User: A surface that mixes exposed hydrophobic side chains with acidic and basic ones poses a chemical problem: a binder has to cover the greasy parts without stranding charges away from water. My target, a DUF1877 family protein from Streptomyces, has such a site, and my binder is a nanobody.

Target sequence: MSLLVEVFVREPDGKRRILDVPDGVYQSGGFESWRTTVWGSEFVRSLGARFLPVLAEDDLYVEAEDVPGFQREVALLRSRLDEFAHGTHRPRTVEEHRHQIDTRLRIIEESSRKALEIGGGVLIW

Starting nanobody: EVQLVESGGGLVQPGRSLTLSCAASGFTIDNQKMGWYRQAPGKQRELVAAILGNSTQYADSVKGRFTISRDNAKNSIYLQMNSLRPEDTALYYCARRFTAGGRRVYVWGQGTQVTVSS

Computed backbone of the complex, before any changes:
Amino acid sequence: MSLLVEVFVREPDGKRRILDVPDGVYQSGGFESWRTTVWGSEFVRSLGARFLPVLAEDDLYVEAEDVPGFQREVALLRSRLDEFAHGTHRPRTVEEHRHQIDTRLRIIEESSRKALEIGGGVLIW
Amino acid sequence: EVQLVESGGGLVQPGRSLTLSCAASGFTIDNQKMGWYRQAPGKQRELVAAILGNSTQYADSVKGRFTISRDNAKNSIYLQMNSLRPEDTALYYCARRFTAGGRRVYVWGQGTQVTVSS
């Protein structure tokens, strides 16, 4: 089971509307276990991350005004990818783990870019 | 009082279909994180399918065979299970997932048994 990365907009009534994605678009935010082992890891927390560690306890809603800060957090994690892969629990090779983390950071980065363009937010659940 | 009541389980042959239903009371399922979980004997409970708004998520083992849906007017979610296999045999639970006190909390139904056997 994978975490799902979504883009949403706020409707006039205040409710969030999750945008539809085209068939075949890969929306993975990683395995469910990654809530605690990757996104909520001591490594990620030690870098001062404020958004992704929320996944350890809850789903992550990044509102439109917070998207730029979230983009910076994702960029920081990407810049430290080798340390990230080595510093987190991995039942597989470090190279495979690194690739899997990088793939999901790219998906999150693309969703954040879309959210910024439309004045919306990002949901990971 | 919040309640989830599952129904629709049974004994079926491999390759057949079943529809599970979950009726919710005590809350409105609109914009709630709802899901179907299953637990086979000797195994941990696992997520099968989840729904939030119009967004759906499936375990890899059931993609293309199972469909979760929501009917807000009936305050219910459903699981259409097609092409059933013996490994789908399990007790199936409806659940609402939410946060209380900074922690994930689940409200579970009683479960409905699905047995796939020739």
């Amino acid at each position: 089971m994978s975490l799902l990365v979504e883009v949403f907009v706020r409707e006039p009534d205040g409710k969030r509307r999750i945008l539809d994605v085209p068939d075949g678009v890969y929306q993975s935010g990683g395995f469910e276990s990654w809530r605690t082992t990757v996104w909520g890891s001591e490594f990620v927390r030690s870098l001062g991350a404020r958004f992704l560690p929320v996944l350890a306890e809850d789903d992550l809603y990044v509102e439109a005004e917070d998207v730029p800060g979230f983009q910076r957090e994702v960029a920081l994690l990407r810049s430290r990818l080798d340390e990230f892969a080595h510093g987190t629990h991995r039942p597989r090779t470090v190279e495979e783990h690194r690739h899997q983390i990088d793939t999901r950071l790219r998906i999150i980065e693309e969703s954040s870019r879309k959210a910024l363009e439309i004045g919306g937010g990002v949901l990971i659940w | 009082e919040v309640q989830l009541v599952e129904s629709g389980g049974g004994l079926v042959q491999p390759g057949r279909s079943l529809t599970l239903s979950c009726a919710a009371s005590g809350f409105t399922i609109d914009n709630q994180k709802m899901g179907w979980y299953r637990q086979a004997p000797g195994k941990q409970r696992e997520l099968v399918a989840a729904i939030l708004g119009n967004s759906t998520q499936y375990a890899d083992s059931v993609k293309g065979r199972f469909t979760i849906s929501r009917d807000n007017a009936k305050n219910s979610i459903y699981l259409q299970m097609n092409s059933l296999r013996p490994e789908d045999t399990a007790l199936y639970y409806c659940a609402r997932r939410f946060t209380a006190g900074g922690r994930r909390v689940y409200v579970w139904g009683q479960g409905t048994q699905v047995t796939v056997s020739s």

How do the two meet?

Reply: Every structure and outcome here comes from computational prediction, with nothing measured in a lab. The nanobody's CDR2 lies against the target's strand residues Leu4, Glu6, Ile18 and Trp125. CDR3 faces a charged patch formed by target Glu32, Arg35, Glu57, Asp58 and Asp59, while CDR1 reaches target Lys15 and Asp59. Numbering is sequential along each chain, with no antibody scheme. Each step makes a mutation in the template, meaning the best design so far.

User: Assume p.Leu52Gln is introduced in CDR2, where the leucine rests against target Ile18 and Trp125. Is binding predicted to drop?

Reply: No, it is predicted to stay about level, so the template is unchanged. Gln52 keeps both contacts and hydrogen-bonds to target Tyr61, while binder Gln57 gains contact with target Trp125. The new bond may just repay the cost of taking an amide out of water.

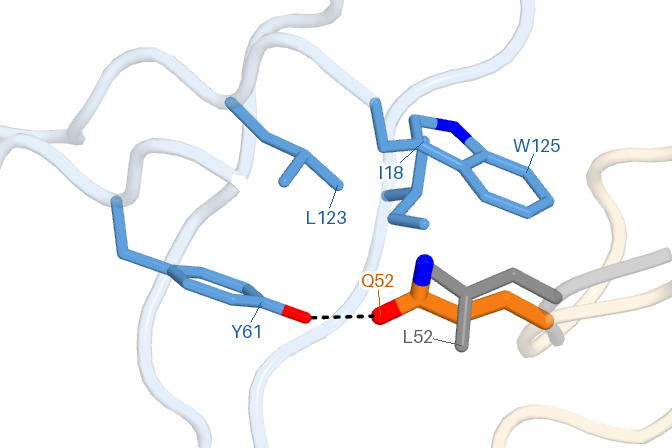
Binder mutation p.Leu52Gln, with the old side chain gray, the new one orange, and target Ile18, Tyr61, Leu123 and Trp125 blue. The close-ups each come from a single predicted structure, whose polar contacts are dashed; a bond that most other predictions lack is treated as absent in the text.

User: Asn54 in CDR2 has no steady partner on the target. If the template acquires p.Asn54Ser, which way does binding move?

Reply: Downward, the prediction says, and Asn54 stays. The variant cannot be placed on the target with confidence, and the contacts do not explain the loss.

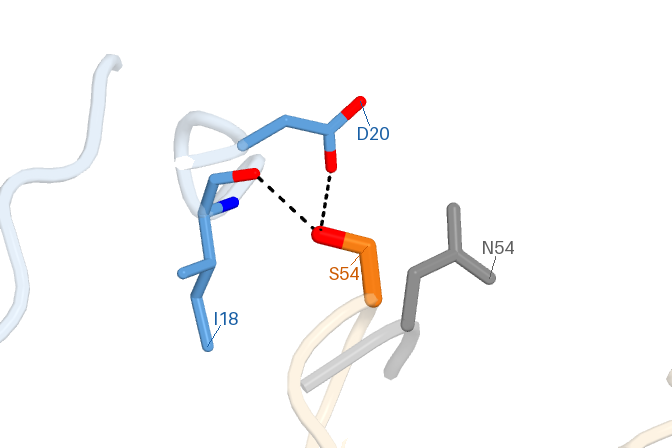
Binder mutation p.Asn54Ser with target Ile18 and Asp20.

User: Ile51 in CDR2 only grazes target Trp125. Does p.Ile51Trp make the nanobody stick better?

Reply: No, predicted binding is far worse, and no reliable complex emerges. With so little direct contact to lose, the bulky indole may instead be disturbing the shape of CDR2.

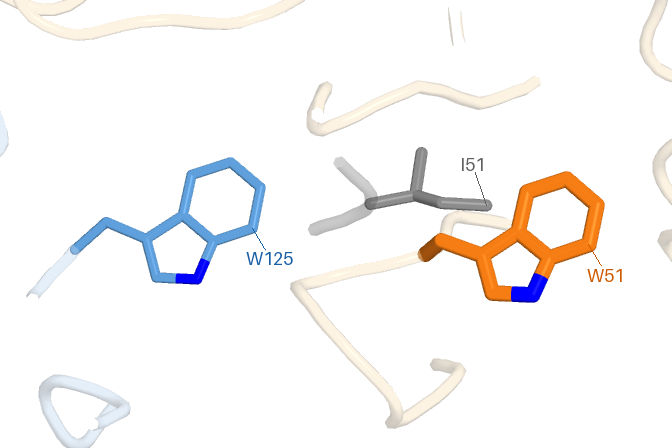
Binder mutation p.Ile51Trp beside target Trp125.

User: Ser55 in CDR2 hydrogen-bonds to target Glu6. What consequence does p.Ser55Leu have?

Reply: Binding is expected to become much weaker, and the binding arrangement is uncertain. Leucine removes the hydroxyl and adds bulk. Crowding against the target's strands is plausible, though this step alone cannot separate the two changes.

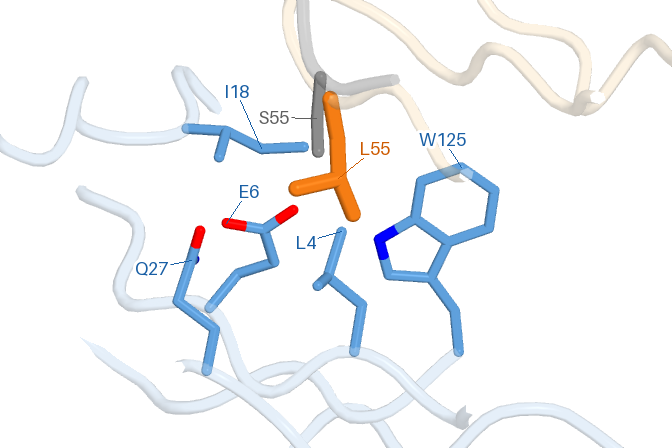
Binder mutation p.Ser55Leu laid onto the template's pose, with target Leu4, Glu6, Ile18 and Trp125.

User: Arg103 in CDR3 just brushes target Glu57. Assuming p.Arg103Gly, is binding predicted to fall?

Reply: No, it is predicted to hold roughly steady, and the template keeps arginine. Gly103 makes no lasting contact. Elsewhere, binder Asn54 bonds to the backbone of target Ile18, and binder Gln57 meets target Trp125. The arginine seems to contribute little, despite the nearby acid.

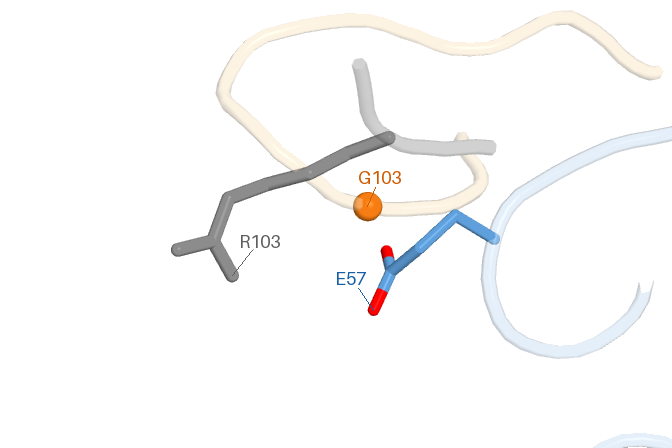
Binder mutation p.Arg103Gly near target Glu57.

User: Gln57 in CDR2 lies against target Met1 and Leu4 and hydrogen-bonds to the backbone of target Ser2. Where does binding go with p.Gln57Tyr?

Reply: Most likely down, according to the prediction, which leaves the variant's placement unsettled. A rigid ring may fit the target's N-terminus less well than a slender, flexible amide does. Gln57 stays.

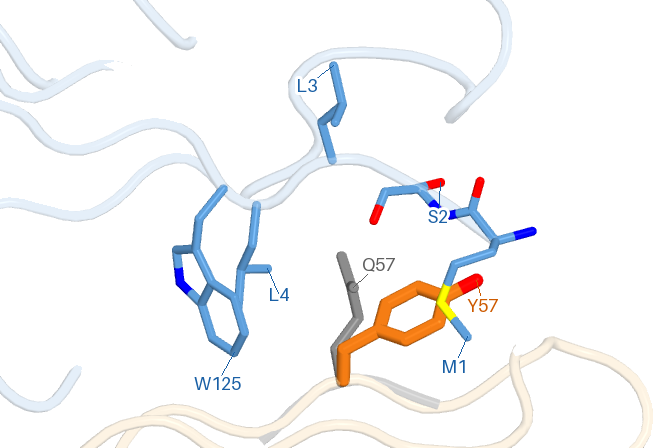
Binder mutation p.Gln57Tyr overlaid on the template's pose, with target Met1, Ser2, Leu4 and Trp125.

User: Does p.Ser55Thr, at the serine bonded to target Glu6, improve the nanobody's hold?

Reply: No, computed binding is far worse, with no dependable pose to inspect. Threonine retains a hydroxyl, so that group alone is not enough. Its extra methyl, like leucine's bulk, probably needs more room than this position offers.

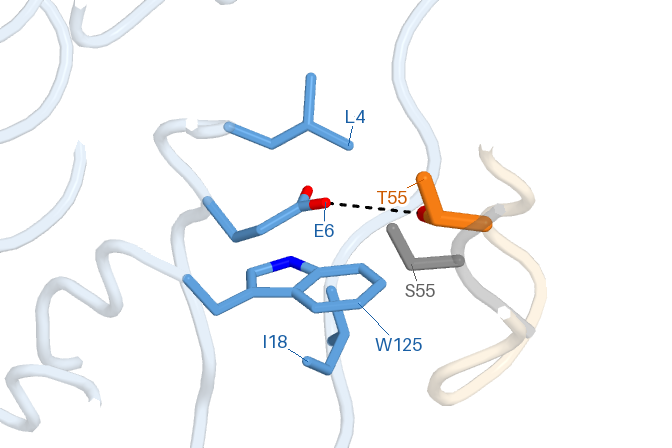
Binder mutation p.Ser55Thr among target Leu4, Glu6, Ile18 and Trp125.

User: Lys33 in CDR1 forms a salt bridge with target Asp59. What does p.Lys33Tyr do to binding?

Reply: Predicted binding becomes stronger, and this variant is the new template. Tyr33 gives up the salt bridge and settles against target Trp125. Binder Ser55 and Gln57 also gain contact with that tryptophan, while binder Leu52 loses target Ile18. Covering the indole is probably worth more than the ion pair, especially as binder Arg97 already offers target Asp59 a positive partner.

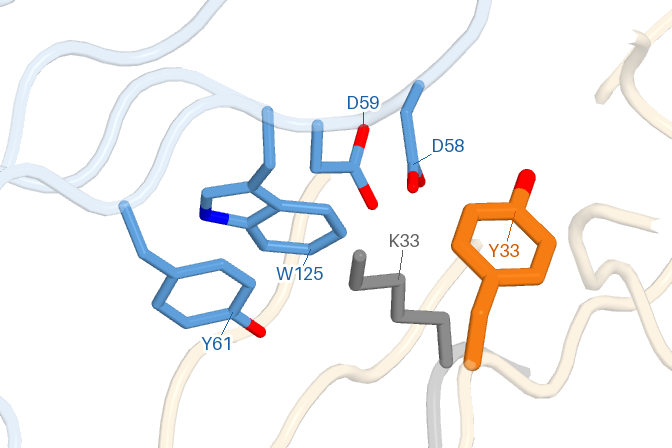
Binder mutation p.Lys33Tyr with target Asp58, Asp59, Tyr61 and Trp125.

User: Arg104 in CDR3 forms a salt bridge with target Glu32 and leans on target Glu57 and Arg35, despite the latter's like charge. Suppose p.Arg104Tyr is introduced. Is a drop predicted?

Reply: Yes, binding is predicted to drop, so the template stands. Tyr104 hydrogen-bonds to target Arg35 and Asp59 and to the backbone of Asp58 and Asp59, and it touches Glu57 and Asp58. Those bonds may not repay both the lost salt bridge and the cost of stripping water from the polar groups involved.

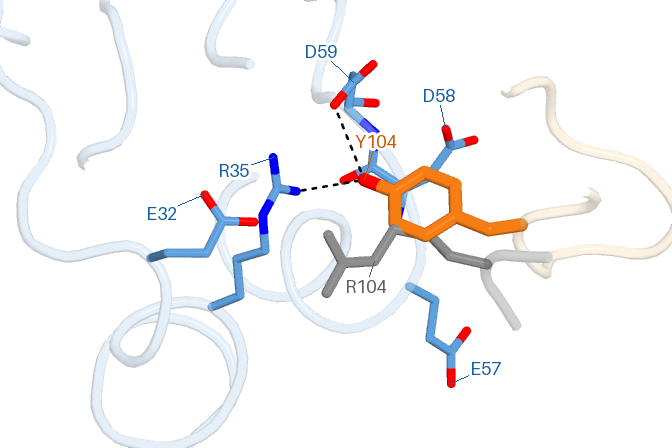
Binder mutation p.Arg104Tyr with target Glu32, Arg35, Glu57, Asp58 and Asp59.

User: In the current template, Asn54 touches target Ile18 and hydrogen-bonds to its backbone. Which direction does binding take with p.Asn54Trp?

Reply: Sharply downward in the prediction, with no trustworthy placement. Since both the smaller serine and the larger tryptophan lose ground, asparagine's particular shape and bonding may suit this part of CDR2.

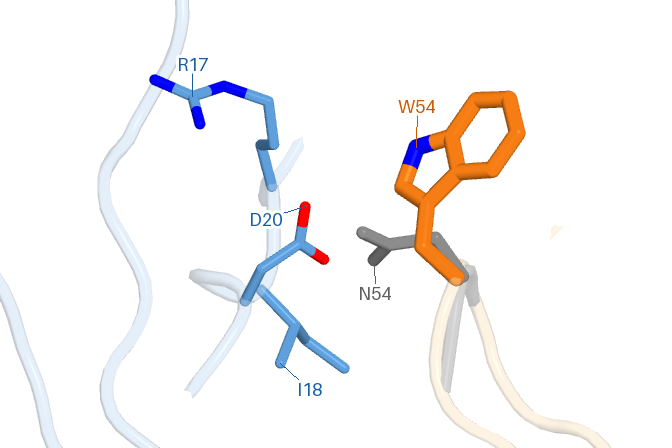
Binder mutation p.Asn54Trp laid onto the template's pose, with target Arg17, Ile18 and Asp20.

User: Ala50 in CDR2 sits against target Trp125. Does p.Ala50Leu make the nanobody bind more tightly?

Reply: No, modelled binding is much worse, and the complex is poorly defined. Alanine's methyl probably fills the available space, so a longer side chain would hold the nanobody away from the tryptophan.

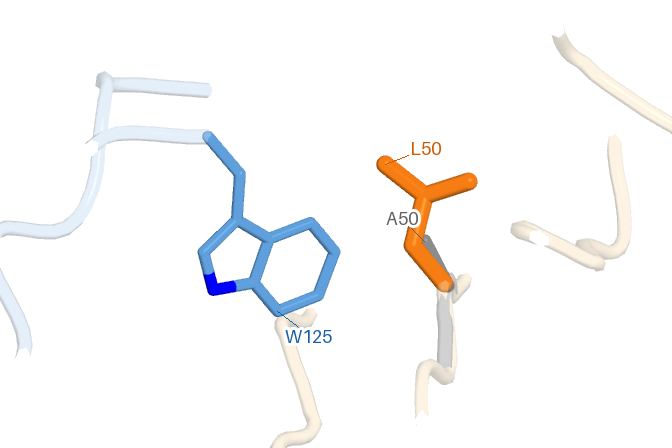
Binder mutation p.Ala50Leu overlaid on the template's pose, beside target Trp125.

User: Gly53 in CDR2 makes no consistent target contact. What is the consequence of p.Gly53Leu?

Reply: Binding is predicted to strengthen, and Leu53 joins Tyr33 in the template. The leucine reaches target Ile18, probably covering hydrophobic surface that glycine, having no side chain, leaves open.

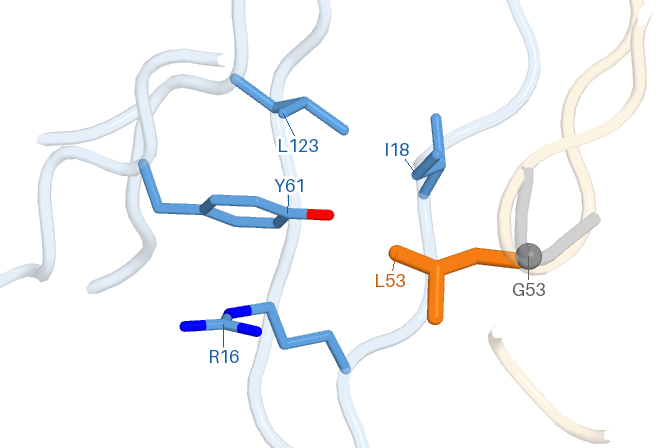
Binder mutation p.Gly53Leu with target Arg16, Ile18, Tyr61 and Leu123.

User: Asp30 in CDR1 makes a salt bridge with target Lys15. Assume p.Asp30Trp goes in. Is binding predicted to decline?

Reply: Yes, a decline is predicted, and Asp30 stays. Trp30 still lies against the target lysine but cannot complement its charge, which suggests that the ion pair is worth more here than plain contact.

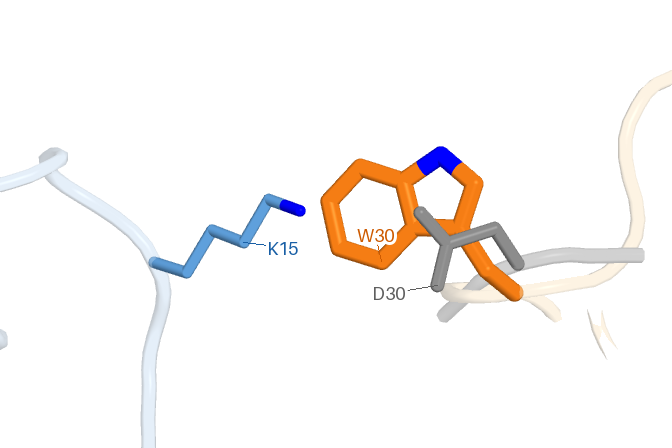
Binder mutation p.Asp30Trp beside target Lys15.

User: Tyr58 in CDR2 has only a glancing contact with target Met1. If the template takes on p.Tyr58Leu, where does binding move?

Reply: Probably nowhere; the prediction is about flat, and the template keeps tyrosine. Leu58 has no steady target partner, and binder Ser55 loses its contact with target Trp125. The ring appears to matter little to the interface.

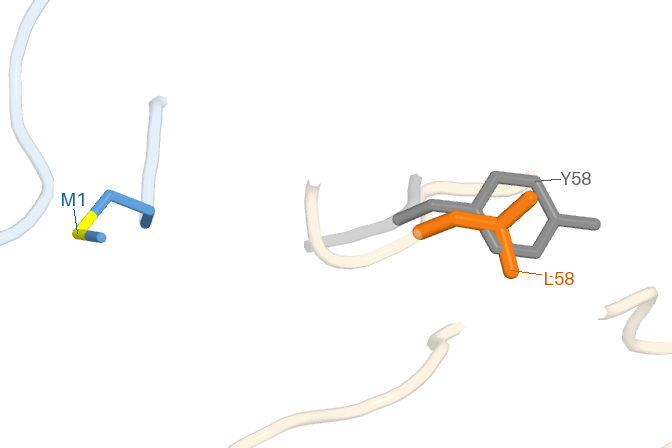
Binder mutation p.Tyr58Leu near target Met1.

User: Thr99 in CDR3 touches target Asp58 and hydrogen-bonds to it. Does p.Thr99Tyr give a better grip?

Reply: No, predicted binding stays roughly where it is, so Thr99 remains. Tyr99 lies against target Glu57 and Asp58 without the hydrogen bond, and binder Arg104 loses touch with target Glu57. The gains and losses plausibly cancel.

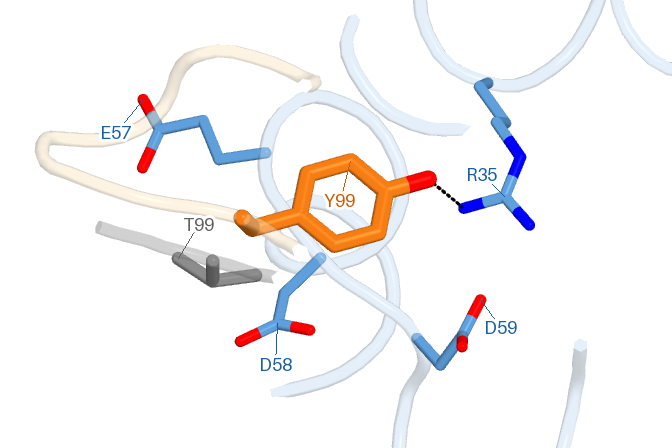
Binder mutation p.Thr99Tyr with target Arg35, Glu57, Asp58 and Asp59.

User: Binder Leu52 now rests on target Trp125 alone. What effect does p.Leu52Tyr have?

Reply: Computed binding becomes far weaker, and no clear docking arrangement emerges. Glutamine, close to leucine in size, is tolerated here in the starting design, so the likelier trouble is fitting a large, rigid ring beside the target tryptophan.

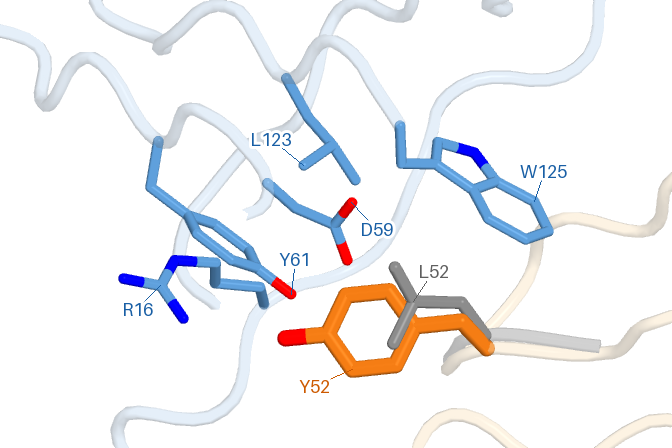
Binder mutation p.Leu52Tyr laid onto the template's pose, with target Arg16, Asp59, Tyr61, Leu123 and Trp125.

User: Binder Arg104 still pairs with target Glu32 and lies against target Arg35 and Glu57. Assume p.Arg104Phe is made. Is binding predicted to drop?

Reply: No, it is predicted to rise, and Phe104 enters the template. The ring lies against target Arg35, Asp58 and Asp59, giving up the salt bridge but removing a positive charge from beside Arg35. Tyrosine removes that charge too, yet fares worse, so charge relief cannot be the whole reason. Phenylalanine may fit because it has no hydroxyl to accommodate, although the two templates also differ at binder position 53.

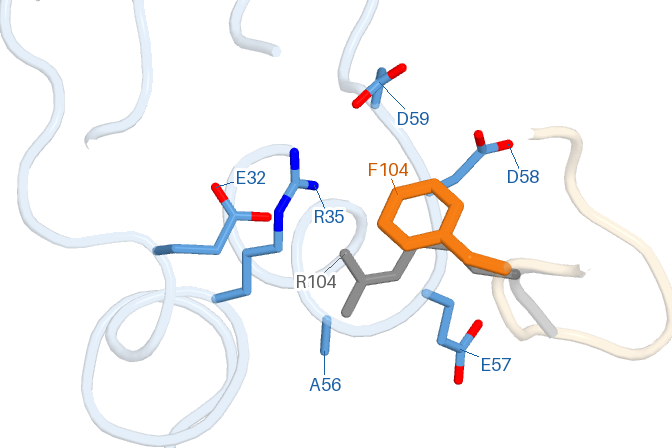
Binder mutation p.Arg104Phe with target Glu32, Arg35, Glu57, Asp58 and Asp59.

User: Binder Ser55 now touches target Ile18 and Trp125 as well as bonding to target Glu6. Which way does binding move with p.Ser55Ala?

Reply: It is expected to stay about flat, and the template keeps serine. Ala55 retains both hydrophobic contacts without the hydrogen bond, while binder Phe104 loses contact with target Asp59. Taken with leucine and threonine, this suggests that small size matters more here than the hydroxyl.

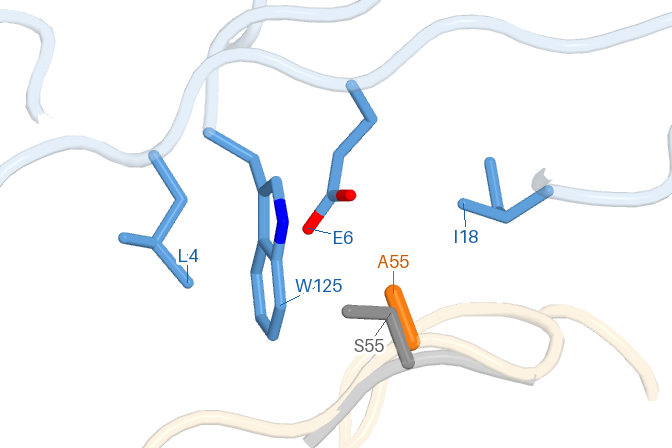
Binder mutation p.Ser55Ala among target Leu4, Glu6, Ile18 and Trp125.

User: Which design ranks highest overall?

Reply: The one carrying p.Lys33Tyr + p.Gly53Leu + p.Arg104Phe. Its predicted binding is far better than the starting nanobody's, and its interface is modelled with confidence.

Its sequence: EVQLVESGGGLVQPGRSLTLSCAASGFTIDNQYMGWYRQAPGKQRELVAAILLNSTQYADSVKGRFTISRDNAKNSIYLQMNSLRPEDTALYYCARRFTAGGRFVYVWGQGTQVTVSS

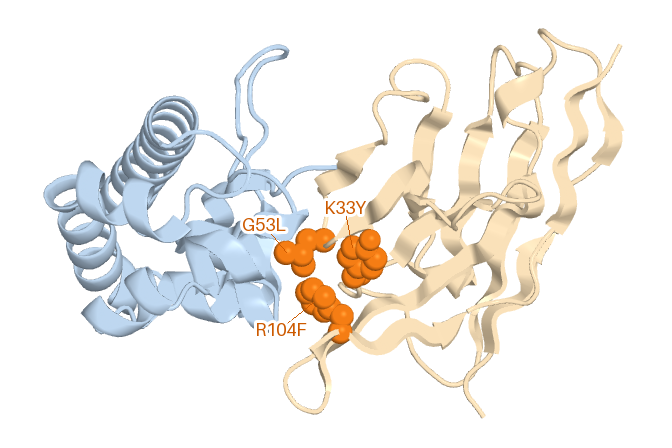
The whole final complex, with the target pale blue, the binder pale orange, and the side chains that differ from the start as orange spheres.

User: What does this target want from a binder?

Reply: The predictions favor close, mostly uncharged cover over target Trp125 and Ile18. On the binder, that means an aromatic Tyr33, a small Ala50 and a medium-sized side chain at position 52 around the tryptophan, with a hydrophobic Leu53 reaching target Ile18 and Arg16. Binder position 55 does best as serine or alanine. Amides suit binder positions 54 and 57: in the final model, Asn54 bonds to the backbone of target Ile18, and Gln57 bonds to that of target Trp125 while touching target Met1 and Leu4.

Among the charged residues, the predictions favor keeping binder Asp30 opposite target Lys15 and laying binder Phe104 against target Arg35, Asp58 and Asp59. Binder Arg97 pairs with target Asp59 and framework Leu47 touches target Met1, though no mutation tests either. Binder positions 58, 99 and 103 each tolerate the one replacement tried.

The predictions argue most strongly against added bulk at binder positions 50, 51, 52, 54 and 55. They also disfavor tryptophan at 30, serine at 54, and tyrosine at 57 or 104. At this site, a side chain that fits the available space appears to count for more than an extra hydrogen bond.